# Mutating a minibinder against an Actinomycetes hydrolase

The target is an alpha/beta fold hydrolase from Actinomycetes, possibly one domain of it: MATFVLVPGGWHGAWSFEQVVPLLGRAGHTVHALTLTGLRPDDDEATVAAANLDTHADDVLRLLDEARLTGVTLVGHSYGGMVITVAADRARGRVARLVHLDAYVPRDGDSCWSSTSEEYRQAFLSGAAGTGYSVLPPAGGDPRRRPHPLASLVQTARLTGVVDEVPQREFVY

The starting design is an 80-residue minibinder: MREIRVLDKDGKVVRVFEIYSKNGKKSIKLSLGQLLYILFYLLEKTEGVEDPEEVERIAEKAAKELSEEFKDVQILKLVR

Folding the sequences together gives this model.
Amino acid sequence: MATFVLVPGGWHGAWSFEQVVPLLGRAGHTVHALTLTGLRPDDDEATVAAANLDTHADDVLRLLDEARLTGVTLVGHSYGGMVITVAADRARGRVARLVHLDAYVPRDGDSCWSSTSEEYRQAFLSGAAGTGYSVLPPAGGDPRRRPHPLASLVQTARLTGVVDEVPQREFVY
Amino acid sequence: MREIRVLDKDGKVVRVFEIYSKNGKKSIKLSLGQLLYILFYLLEKTEGVEDPEEVERIAEKAAKELSEEFKDVQILKLVR
């Protein structure tokens, strides 16, 4: 039995894990799927404009604090790899396992912007043309996707090396 | 067949799972949630097991248990 904390990729929320939550729960696990600040349906434009990578790492840390979670398996998909790395670096030993599911693995000073492909950088630019502070999702996906806070994609990860002390770390692709 | 590779923090491959389509189909359409569930179920059941034959037996048993949940997925096994 493990405690899972699931962090979605760009434009997505906790709903992206809706199929896995009951399966893991039936297997005896506790599961927390997050919707990050700036991606919640009722977040206002000021919240979206202000949300950066530190904001999203703090969403994870706040969950760990408020639910008194330790020994967690922290899972990030895609963009969520940025978030889980920063959060685990600051989690003070509460993360037992860190899982990058087809996700970013930043070093100190990396951002999603610096780490992604030229194709995705162009998509970020064109997707941000409307507001200047959020990136529209690519066409043709799930309608529950929401504009992604631009600041979270460009802020660099600031790591102390504590994340390297997580006992178990997997990269899955 | 879908192959899932799990690497440790040194970049070393520590597990490889093969997921076969039911009835020999060439592609498997799994949601992220289904992939996550299968992955962690198998990793948990094979944790600490070093004997490749024992890992395979555990994976086969797990695949039978999972077949009711994943109608398009037939067999899971560890490839070393």

The binder's first strand pairs with the target strand running from Arg169 to Tyr173. Its first helix lies against a largely hydrophobic target surface that includes Phe4, Phe17, Leu23, Val75 and Leu101.

All structures and outcomes here are model predictions, and experiments might disagree. Each variant mutates the parent, the best binder so far, and is compared with it.

## 1. D8L

Binder Asp8, in a loop, grazes target Arg169 and Phe171. Is predicted binding better after D8L, or not?

Result: Not. It's worse. No reliable pose emerges, so the cause is uncertain, though aspartate may support the turn.

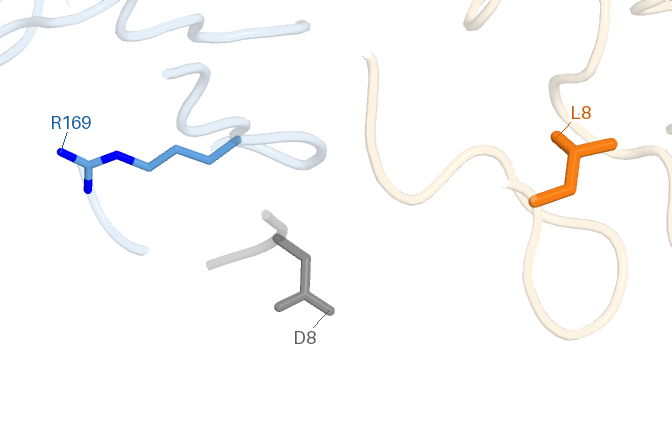
D8L overlaid on the parent's pose near target Arg169, with the old side chain gray, the new one orange and target residues blue. Here and below, any dashes link polar atoms that lie close in one sampled model; some don't hold up in repeat predictions, and the text doesn't count them.

## 2. V6Y + L7Q + E69D

Binder Val6 touches target Glu170, binder Leu7 lies against target Phe171 and Tyr173, and binder Glu69 has no lasting contact. Any predicted binding penalty from these mutations?

Result: Yes, a penalty. The complex cannot be placed confidently. Polar glutamine may suit the aromatic rings poorly, but no mutation is isolated.

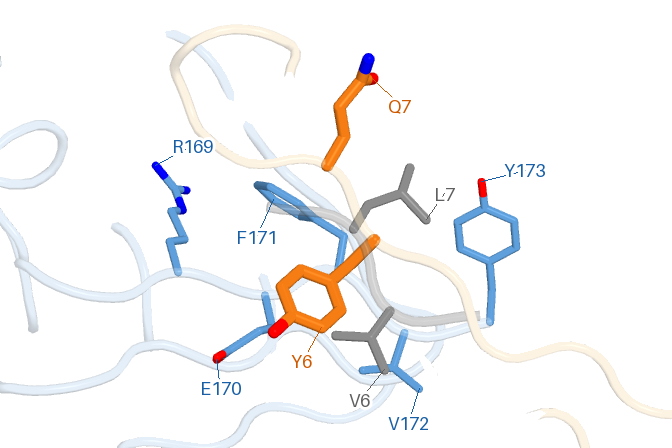
V6Y and L7Q overlaid on the parent's pose, beside target Arg169 through Tyr173.

## 3. S31G

Binder Ser31, just before the first helix, brushes target Gln19. Up, down, or flat: modelled binding after S31G?

Result: Flat, roughly. Glycine loses that touch, while binder Leu36 picks up target Val20. The serine seems to contribute little.

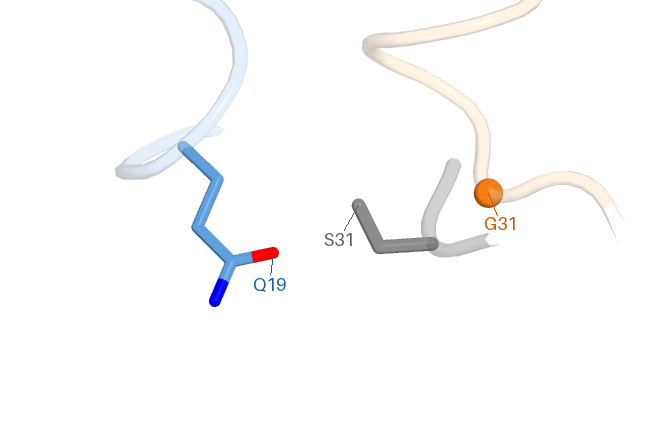
S31G beside target Gln19.

## 4. I28P + L39M + K71P

The binder's helical Leu39 just reaches target Val172, while its loop residues Ile28 and Lys71 make no regular contact. Is binding predicted to be better with these mutations, or not?

Result: Better, by far, and this becomes the parent. Binder Met39 nestles against target Leu101 and Val172. Binder Leu43 also gains that valine, and binder Lys9 adds contacts with target Val166 and Arg169. Methionine's reach may help, as may prolines stiffening the loops away from the interface; their shares are unknown.

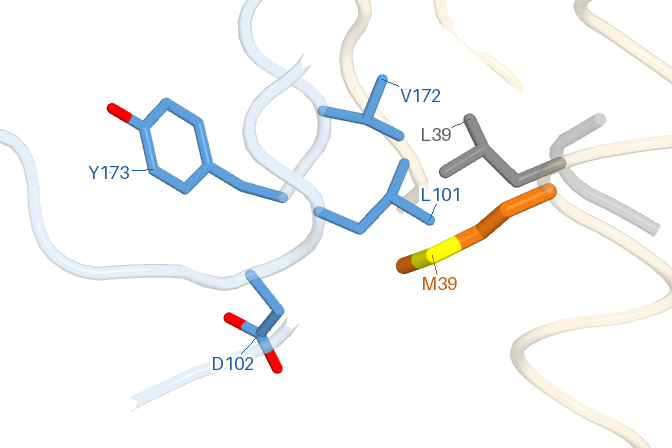
L39M with target Leu101, Asp102, Val172 and Tyr173, the old binder overlaid on the new pose.

## 5. V6I

Binder Val6, in the paired strand, now rests on target Val172. Any computed binding penalty from V6I?

Result: None; it's a bonus, and Ile6 is carried forward. It keeps the same partner, and binder Met39 gains target Tyr173. Isoleucine retains the branching that suits strands, and its extra carbon probably tightens the packing.

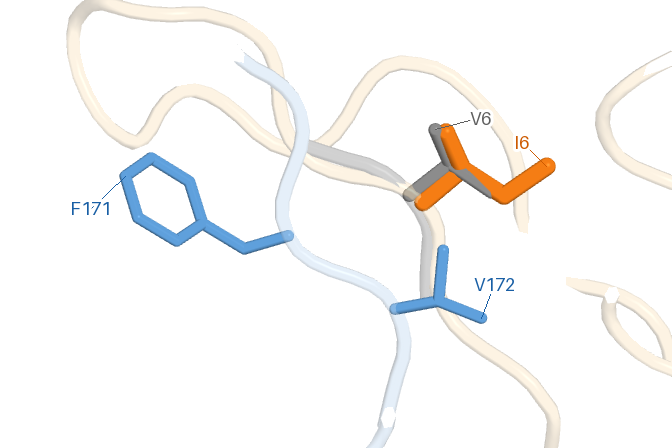
V6I beside target Phe171 and Val172.

## 6. L36K + F40N

Binder Leu36 touches target Phe17, His77 and Leu101. One helical turn along, binder Phe40 sits among target Phe4, Leu6, Val20, Leu24, Val75 and Leu101. Up, down, or flat: expected binding after these mutations?

Result: Down, sharply. Binder Lys36 hydrogen-bonds to target Ser16 but loses Leu101, and binder Asn40 retains only target Val20. Polar groups likely make poor substitutes on this greasy surface.

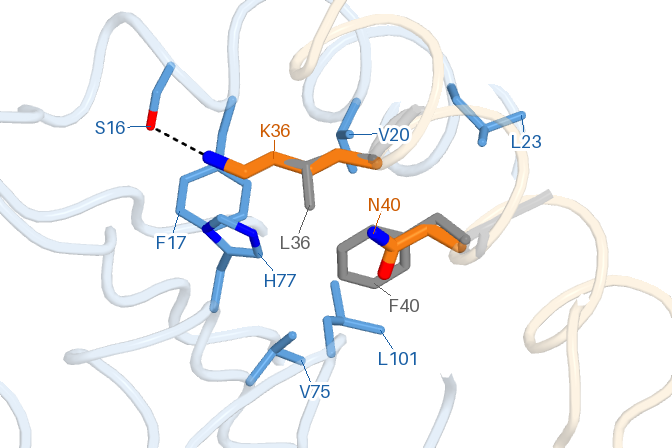
L36K and F40N amid target Ser16, Phe17, Val20, Leu23, Val75, His77 and Leu101.

## 7. I4F + R5F

Binder Ile4 skims target Val172 and Tyr173, and binder Arg5 pairs its backbone with that tyrosine. Is modelled binding better after these mutations, or not?

Result: Not. It's worse. Binder Phe5 keeps the pairing and leans on target Tyr173, while binder Phe4 only grazes it and binder Met39 loses it. The new rings may disturb the existing packing.

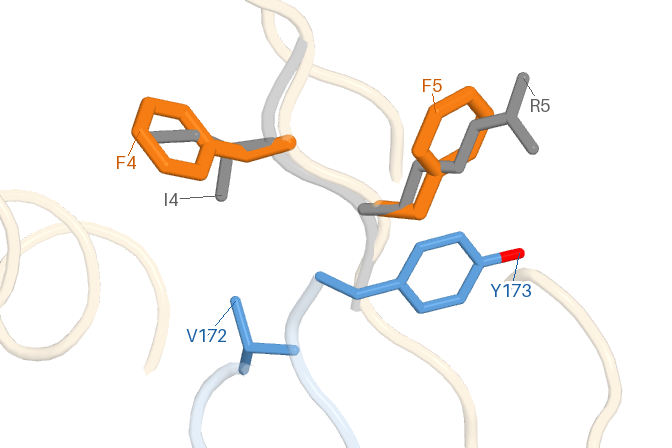
I4F and R5F beside target Val172 and Tyr173.

## 8. L7F + G33T + M39I

Binder Leu7 covers target Phe171 and Tyr173, binder Gly33 skims target Ser16 and Gln19, and binder Met39 touches target Leu101, Val172 and Tyr173. Any predicted penalty from these mutations?

Result: Yes, a penalty. Binder Phe7 keeps its partners and binder Thr33 meets target Gln19, but binder Ile39 holds only target Val172. Binder Glu44 also loses its salt bridge to target Arg97. Isoleucine's shorter reach is one plausible cause.

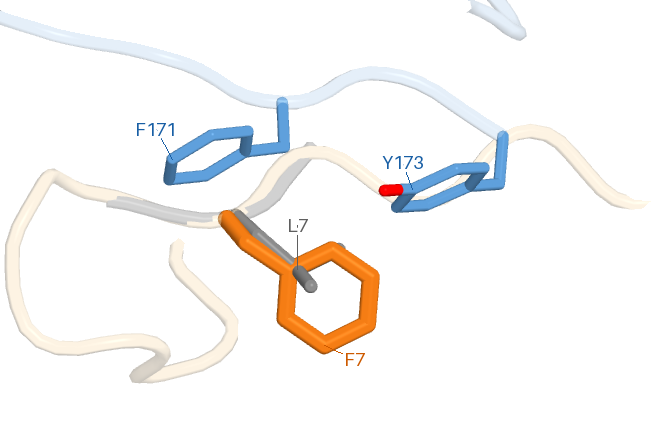
L7F against target Phe171 and Tyr173.

## 9. I6M + Y41D

Binder Ile6 contacts target Val172, and binder Tyr41 contacts target Leu23. Up, down, or flat: computed binding after these mutations?

Result: Down, a long way. The pose moves, with binder Met6 meeting target Glu170 and binder Asp41 finding no stable partner. The strand slips two residues, so binder Arg5 pairs with target Phe171 instead of Tyr173. Either lost hydrophobic contact may have helped hold the register.

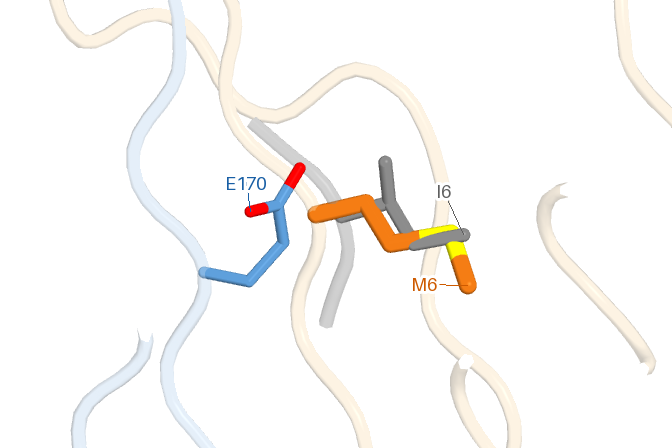
I6M near target Glu170, the old binder overlaid on the new pose.

## 10. K9V + M39V + F40Y

Binder Lys9 hydrogen-bonds to the target backbone at Asp164, Val166 and Arg169, while binder Met39 and Phe40 cover the hydrophobic surface. Is predicted binding better after these mutations, or not?

Result: Not. It's much worse, and the binder shifts. Its Val9 loses those hydrogen bonds, its Val39 keeps only target Val172, and its Tyr40 touches just target Phe4 and His29. The valines probably lack reach, and tyrosine's hydroxyl may resist burial.

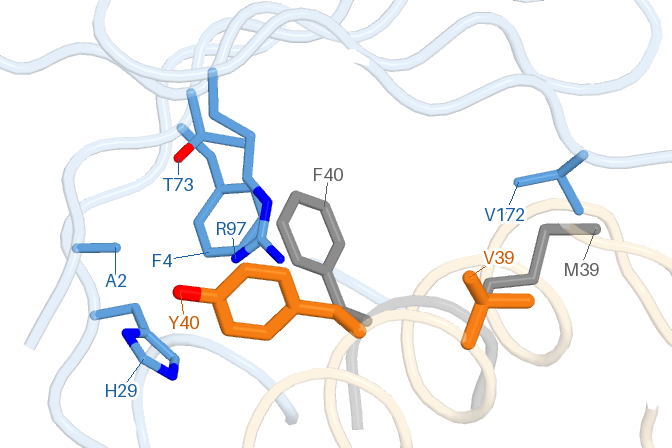
M39V and F40Y with target Phe4, His29, Arg97 and Val172, the old binder overlaid on the new pose.

## 11. Y37M + E44Q

Binder Tyr37 lies on target Gln19 and Leu23. Binder Glu44 touches target Phe4 and forms a salt bridge with target Arg97. Any modelled binding penalty from these mutations?

Result: Yes, a large one. Binder Met37 keeps both partners, but binder Gln44 merely brushes target His29, and binder Lys9 loses its hydrogen bonds. The missing charge pair is a likely, though unisolated, cause.

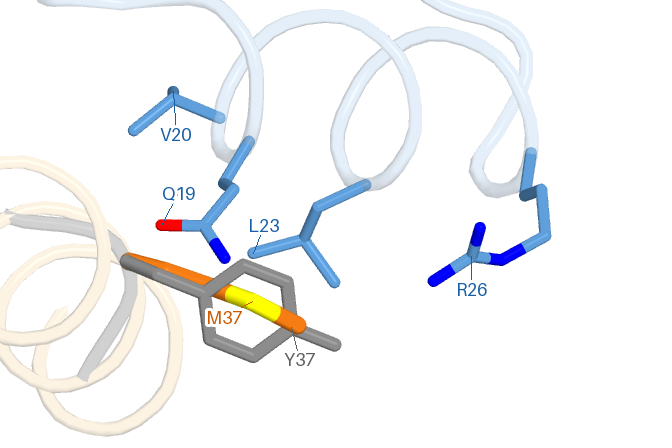
Y37M beside target Gln19, Val20, Leu23 and Arg26.

## 12. F40M

Binder Phe40 fills the pocket lined by target Phe4, Val20, Leu24, Leu101 and their neighbors. Up, down, or flat: predicted binding after F40M?

Result: Down, steeply. Binder Met40 touches only target Phe4, and binder Glu47 loses its salt bridge to target Arg97. In this setting, methionine apparently fails to settle into the pocket.

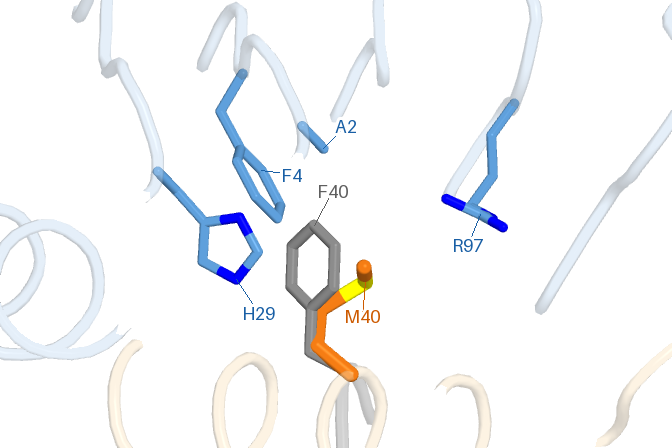
F40M near target Ala2, Phe4, His29 and Arg97, the old binder overlaid on the new pose.

## 13. F40M + E47K

Binder Phe40 occupies that same pocket. Binder Glu47, in a loop, pairs with target Arg97 and hydrogen-bonds to target Gln168, close to the like-charged target Glu170. Is computed binding better after these mutations, or not?

Result: Better, yes, and this is the new parent. Binder Met40 now reaches target Phe4, Val20, Leu24 and Leu101. Binder Lys47 keeps the bond to target Gln168 and lies along target Arg97 despite their matching charges. Since F40M alone fares badly, E47K makes the difference, perhaps by easing repulsion from target Glu170. It is never tested alone.

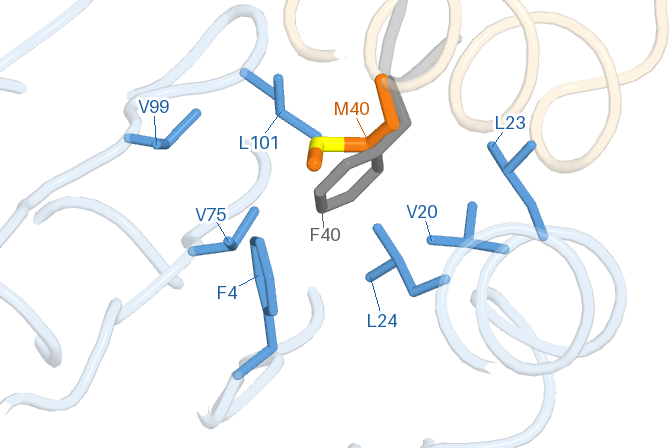
F40M among target Phe4, Val20, Leu23, Leu24, Val75, Val99 and Leu101.

## 14. V16E

Binder Val16, in the second strand, has no persistent target contact. Any expected binding penalty from V16E?

Result: None, and no real bonus either, so the parent stays. Glutamate also makes no contact, which probably explains the tolerance.

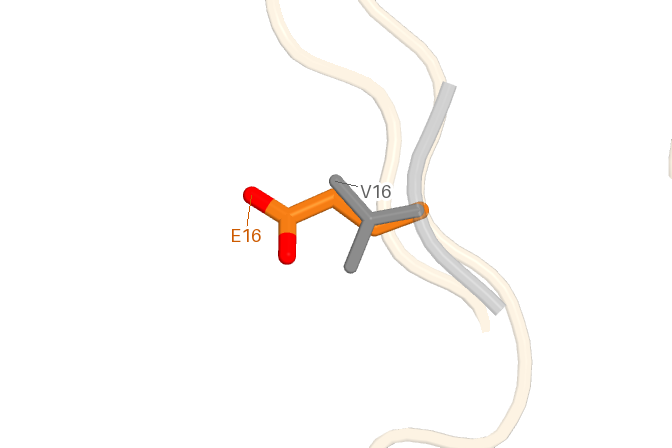
V16E, with no target residue near enough to draw.

## 15. I4A + Y37A

Binder Ile4 grazes target Val172 and Tyr173. Binder Tyr37 rests on target Gln19 and Leu23 and hydrogen-bonds to target Arg26. Up, down, or flat: modelled binding after these mutations?

Result: Down. Binder Ala4 only skims target Tyr173, while binder Ala37 touches target Gln19 and Val20 but loses Leu23 and Arg26. Alanine is probably too short to replace tyrosine, though I4A may contribute.

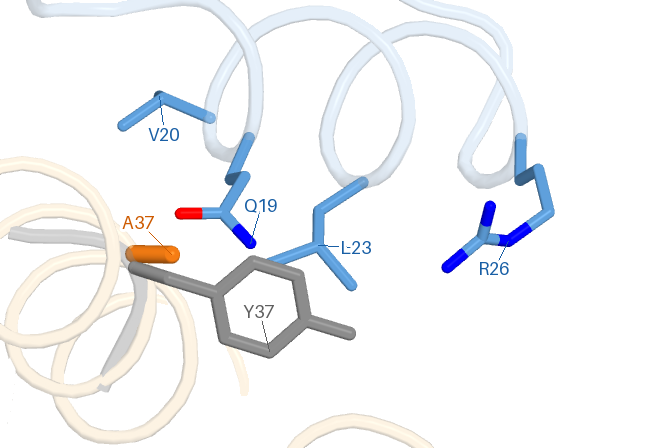
Y37A beside target Gln19, Val20, Leu23 and Arg26.

## What does this target want from a binder?

The best design is variant 13, carrying V6I + I28P + L39M + F40M + E47K + K71P: MREIRILDKDGKVVRVFEIYSKNGKKSPKLSLGQLLYIMMYLLEKTKGVEDPEEVERIAEKAAKELSEEFPDVQILKLVR

Its interface is confidently modelled, and its predicted binding is far better than the starting design's.

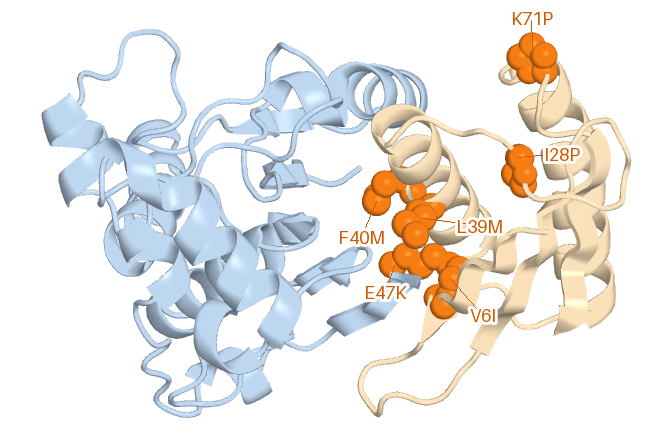
The final complex, with the target pale blue, the binder pale orange and side chains changed from the start as orange spheres.

The predictions favor a binder strand held in register along target Arg169 to Tyr173, with branched Ile6, hydrophobic Leu7, and Lys9 reaching the target backbone. On the binder's helix they favor nonpolar Leu36 and Leu43, the long Met39, and a pocket-filling residue at 40: phenylalanine, or methionine when accompanied by Lys47. Around the rim, they favor binder Tyr37 and Tyr41 over target Leu23, and binder Glu44 paired with target Arg97.

They disfavor leucine at binder position 8, and variants with polar groups at 36 and 40, shorter side chains at 37 or 39, or no charge at 44. Most of those changes come in combinations, so individual blame remains an inference.